Interviewer: What surface does this nanobody cover on its target, a bacterial cytochrome c domain-containing protein?

Designer: A mostly helical patch with loops at its edges, where greasy isoleucine, leucine and methionine side chains lie among polar ones. All the structures and binding effects here come from computation, not measurement.

Interviewer: We number each chain sequentially, without an antibody scheme.

The target is: MYLFYESEEIFMKKLTMYALLATSSLLASHSALAAGDKDKGKQLFQICANCHGEKARGNSDTKAPQLAGQYDWYLITQLKNFKAGIRGSDPKDINGATMRPMAMTLADDQAIEDVVAYITSMKPVKH

The starting nanobody is: QVQLVESGGGSAQPGGSLRLSCAVSGSLSGIQALGWFRQAPGKQRELVARIITANGFTNYADSVKGRFTISRDNGWNTVYLQSNSLKPEDSAVYYCNVLQWDSSRLTFTAYWGQGTQVTVSS

Describe the change in predicted affinity from N55→Y in the binder's CDR2.

Designer: Predicted affinity falls sharply. N55 hydrogen-bonds to the backbone of target Q43, whereas the tyrosine variant has no reliable docking arrangement. A short amide suits a nearby backbone partner, and a long aromatic side chain probably cannot make the same bond. We keep N55.

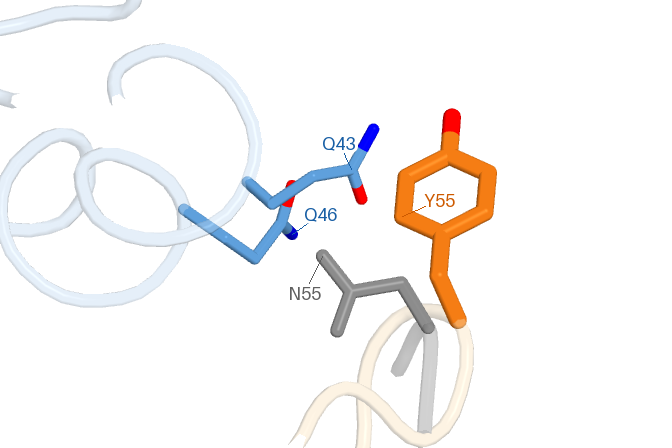
N55→Y near target Q43 and Q46, overlaid on the earlier pose, with the old side chain gray, the new one orange and target residues blue. These views use one predicted model apiece and draw its polar contacts as dashes; a bond that most other predictions lack is treated as absent in the text.

Interviewer: After L99→F in CDR3, how well does the nanobody bind?

Designer: Probably far less well. The binder's L99 rests against target I47 and M102, a natural hydrophobic match. Phenylalanine is greasy too, but larger and flat, and with it the complex cannot be placed confidently. I infer that shape matters here as well as hydrophobicity, so leucine stays.

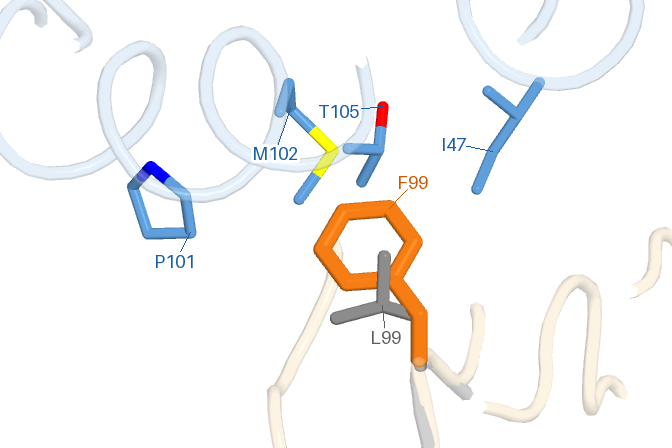
L99→F overlaid on the earlier pose, with target I47, P101, M102 and T105.

Interviewer: Does the W101→H variant, also in CDR3, enhance binding?

Designer: No, it greatly reduces predicted binding. The binder's tryptophan lies against target N50 and C51. Histidine offers a smaller, more polar ring, which may cover that surface poorly, though no dependable pose emerges to confirm it. W101 remains.

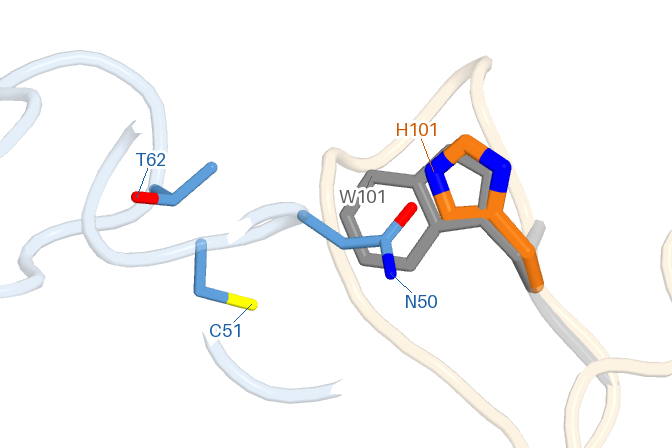
W101→H overlaid on the earlier pose, with target N50, C51 and T62.

Interviewer: Would the S29→F variant, in CDR1, bind less well than the working design?

Designer: Yes, much less well by prediction. The binder's S29 has no consistent contact with the target, yet phenylalanine leaves the docking uncertain. The contacts don't explain this, although a bulky group might disturb the loop's shape. We retain serine.

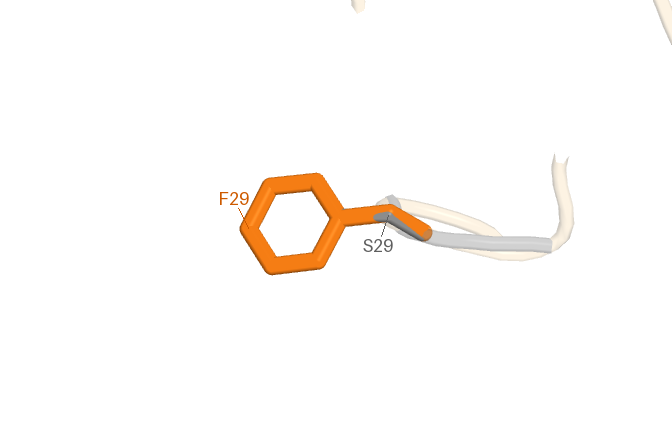
S29→F overlaid on the earlier pose, with no target residue near enough to draw.

Interviewer: Does L106→I in CDR3 represent an improvement?

Designer: No, a large predicted regression. The binder's L106 leans on the target loop at D61 and T62, and the isoleucine variant finds no convincing placement. The two side chains are the same size, but isoleucine branches next to the backbone, which could alter the loop or its fit. The starting sequence is still the working design.

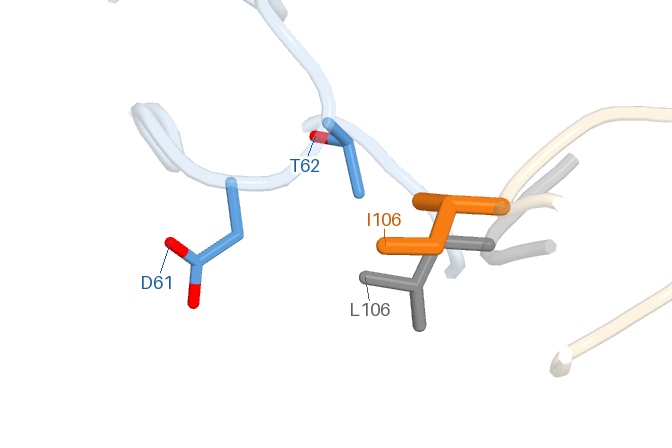
L106→I beside target D61 and T62.

Interviewer: What happens to predicted affinity with F57→Y/S104→D/A110→E?

Designer: It rises. In CDR2, Y57 covers target K40, Q43 and L44 just as phenylalanine does, adding a hydroxyl that may suit those partly polar surroundings. In CDR3, position 104 makes no lasting contact as serine or aspartate, while E110 grazes target P101, which alanine does not. The mutations arrive together, so none can take the credit alone. All three enter the working design.

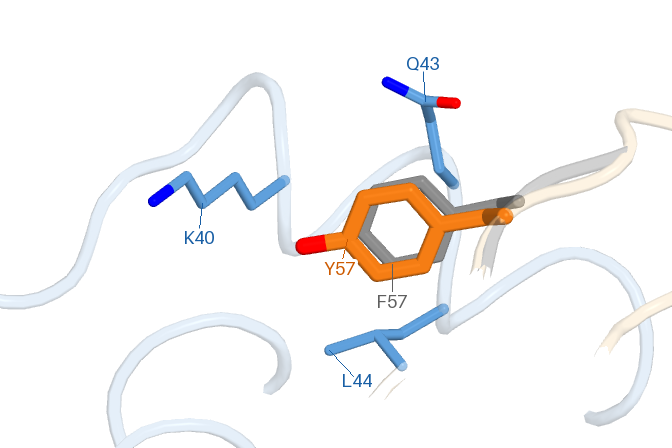
F57→Y with target K40, Q43 and L44.

Interviewer: How well does it bind after A33→S/L99→G/W101→Y?

Designer: Probably far less well than before. The binder's A33, in CDR1, only brushes target I47, but L99 and W101 lie against the target at I47 and M102 and at N50 and C51, respectively. Glycine removes the leucine side chain, tyrosine shrinks the aromatic surface, and serine adds polarity. Lost packing is a plausible cause, but there is no trustworthy pose and the effects cannot be separated. None is kept.

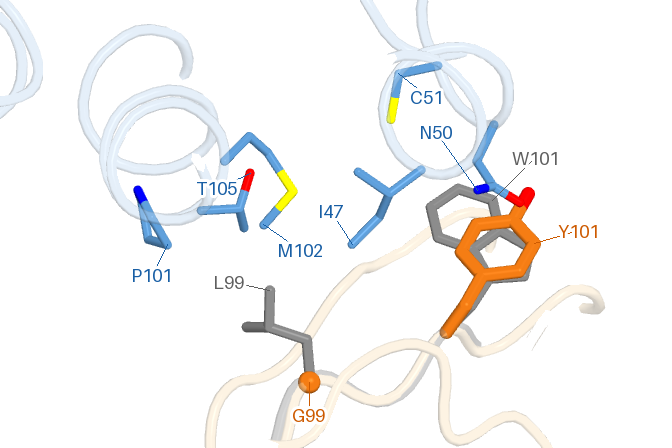
W101→Y and L99→G overlaid on the earlier pose, with target I47, N50, C51, P101, M102 and T105.

Interviewer: Does N55→Y enhance binding now that the working design carries Y57, D104 and E110?

Designer: No, predicted binding drops steeply again. The binder gives up the asparagine that bonds to the backbone of target Q43, and its docking becomes unreliable. The same result in both backgrounds suggests that tyrosine itself fits badly here, so N55 stays.

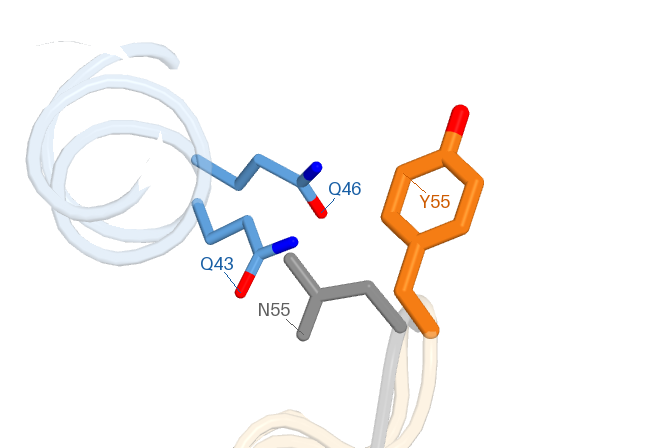
N55→Y beside target Q43 and Q46.

Interviewer: Would Q32→F/L99→I/T107→I bind less well than the working design?

Designer: Yes, it is expected to bind far less well. The binder's Q32, in CDR1, hydrogen-bonds to target N50, which a phenylalanine side chain cannot do in the same way. In CDR3, isoleucine reshapes the side chain facing target I47 and M102, and replaces a threonine that just reaches target T98. No credible complex results, and any of these mutations could be responsible. We drop them all.

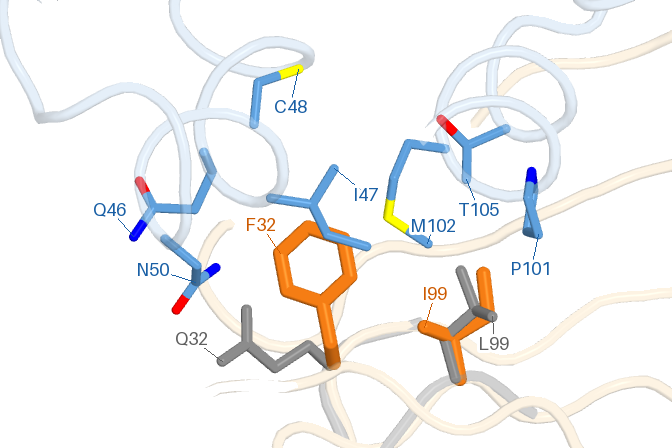
Q32→F and L99→I overlaid on the earlier pose, with target Q46, I47, C48, N50, P101, M102 and T105.

Interviewer: Is T109→D, in CDR3, an improvement?

Designer: Yes, a predicted improvement. Neither threonine nor aspartate at this binder position touches the target consistently, so direct contacts don't account for it. An effect on loop conformation or longer-range electrostatics is possible. D109 is carried forward.

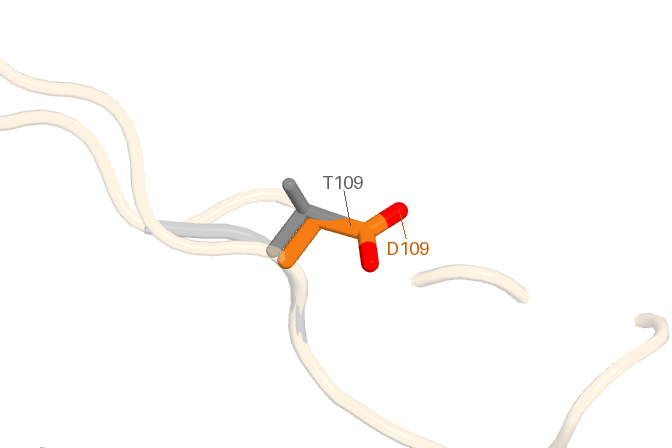
T109→D, with no target residue near enough to draw.

Interviewer: Describe the change in predicted affinity from the neighboring mutation, F108→Y.

Designer: Predicted affinity rises. The binder's F108 nestles against target I47, N50 and M102. Tyrosine preserves that packing and adds hydrogen bonds to the backbone of I47 and to N50. The likely lesson is that a hydroxyl pays off when the ring already fits and polar partners are within reach. Y108 joins the working design.

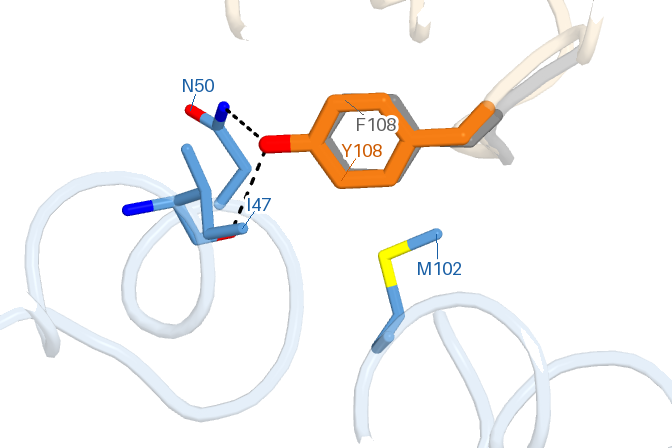
F108→Y among target I47, N50 and M102.

Interviewer: After R50→N/A54→T/W101→T, how well does the nanobody bind?

Designer: Probably much less well. In the binder's CDR2, N50 trades arginine's packing on target T105 for a hydrogen bond to that residue's backbone, and T54 only skims target Q46, where alanine sits snugly. In CDR3, T101 hardly reaches target N50 and loses tryptophan's contact with C51.

Elsewhere, binder I52 comes away from target Q46, and binder N59 loses its bond to the backbone of target A107. The new hydrogen bond apparently cannot offset these losses, though I cannot single out one mutation. The working design is unchanged.

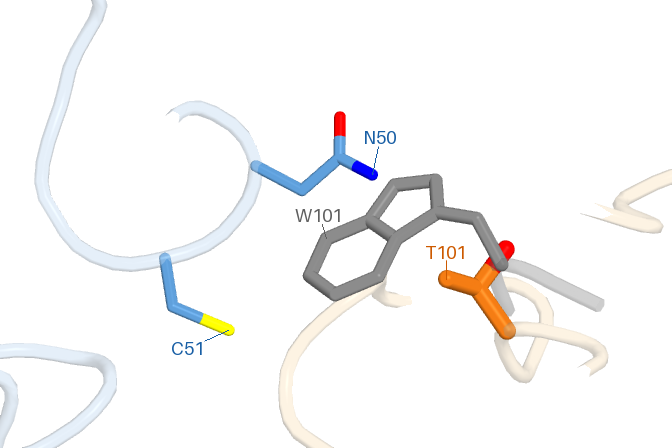
W101→T with target N50 and C51.

Interviewer: Does Q100→K in CDR3 enhance binding?

Designer: No, predicted binding is essentially unaltered. Although this binder position lies between L99 and W101, neither glutamine nor lysine engages the target steadily, which may be why the added charge matters so little. We keep Q100.

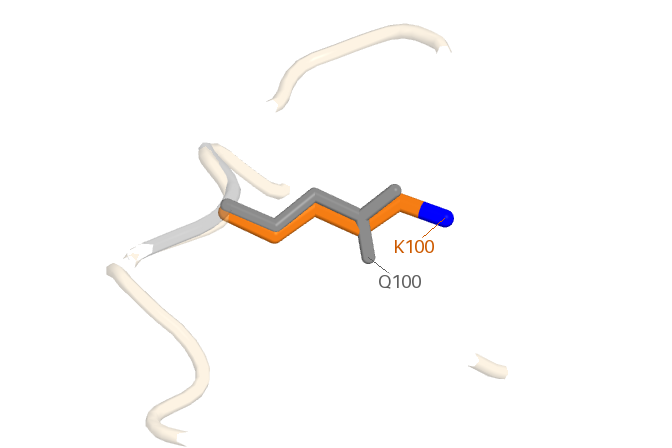
Q100→K, with no target residue near enough to draw.

Interviewer: Would the N59→Y variant, in CDR2, bind less well than the working design?

Designer: Yes, far less well according to the prediction. The binder's N59 sits against target L44 and A107 and, in the working design, hydrogen-bonds to the backbones of target T105 and A107. Tyrosine retains the packing but loses those bonds.

The disruption also spreads: binder F37 leaves target M104, binder A54 leaves target Q46, and binder N55 no longer bonds to the backbone of target Q43. That suggests the bulky ring shifts the nanobody out of its close fit. N59 stays.

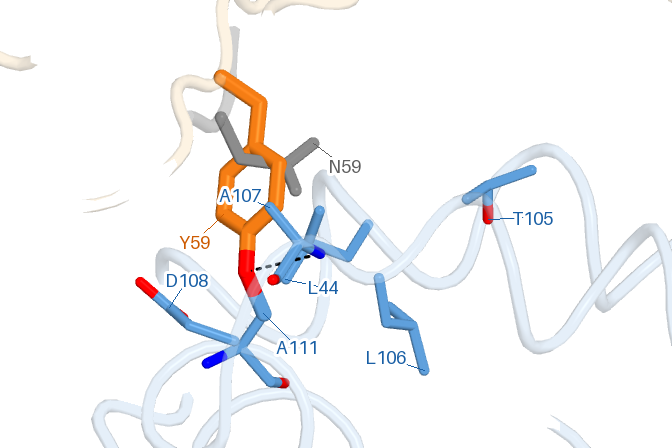
N59→Y with target L44, T105, L106, A107, D108 and A111.

Interviewer: Does Y108→D in the binder's CDR3 represent an improvement?

Designer: No, a severe predicted regression. The tyrosine's packing on target I47, N50 and M102 disappears, along with its hydrogen bonds. The aspartate forms a salt bridge with target R100, but with the nanobody docked differently. A small charged group seems a poor substitute for a ring on this partly greasy surface, and a salt bridge in another pose need not mean a better complex. We keep Y108.

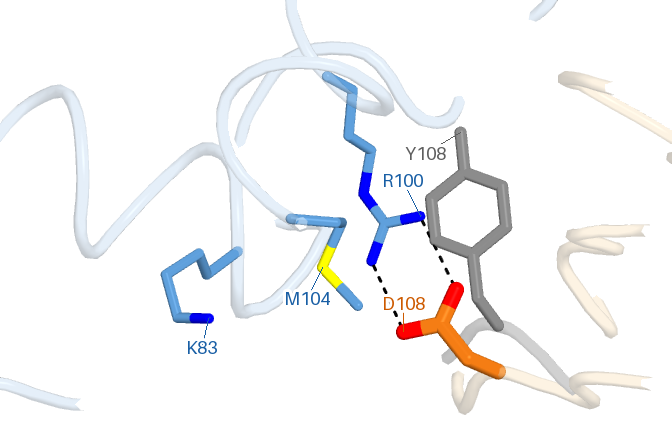
Y108→D with target K83, R100 and M104, the old binder overlaid on the new pose.

Interviewer: Which design comes out best overall?

Designer: The one carrying F57→Y/S104→D/F108→Y/T109→D/A110→E. It is predicted to bind far better than the start, and its interface is modelled with confidence.

Its sequence is: QVQLVESGGGSAQPGGSLRLSCAVSGSLSGIQALGWFRQAPGKQRELVARIITANGYTNYADSVKGRFTISRDNGWNTVYLQSNSLKPEDSAVYYCNVLQWDSDRLTYDEYWGQGTQVTVSS

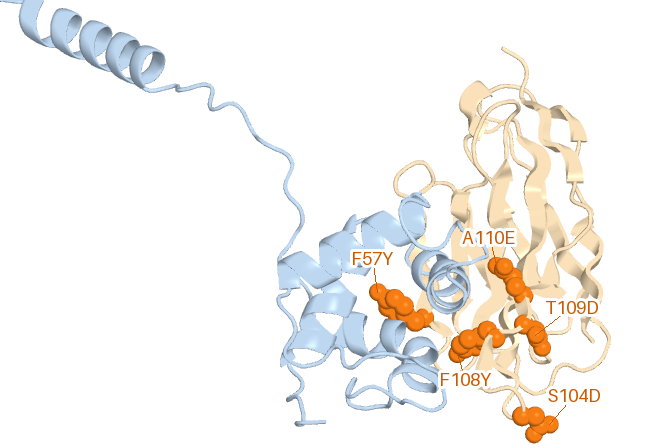
The whole final complex, with the target pale blue, the binder pale orange and side chains that differ from the start as orange spheres.

Interviewer: So what does this target want from a binder?

Designer: The predictions favor closely fitted hydrophobic and aromatic side chains in CDR3. That means leucine at 99 against target M102, tryptophan at 101 over target N50 and C51, and leucine at 106 against target D61 and T62. At 108 they favor tyrosine, which both packs and hydrogen-bonds around target I47 and N50.

In CDR2 they favor compact asparagines at 55 and 59, bonding to the target backbone at Q43 and at T105 and A107, with an aromatic ring at 57 over target K40, Q43 and L44. The framework contributes too, although no variant probes it: binder F37 meets target M104, binder L47 meets target T105 and A107, and binder K65 forms a salt bridge with target D108. Aspartate at binder 109 is favored for unclear reasons, while the acids at 104 and 110 are supported only together with Y57.

The predictions argue against tyrosine in place of either asparagine, phenylalanine at 29 or 99, histidine at 101 and aspartate at 108. Even leucine to isoleucine at 106 is costly. The modelled interface favors keeping the shapes that already fit, and adding a polar group where it can find a partner without sacrificing packing.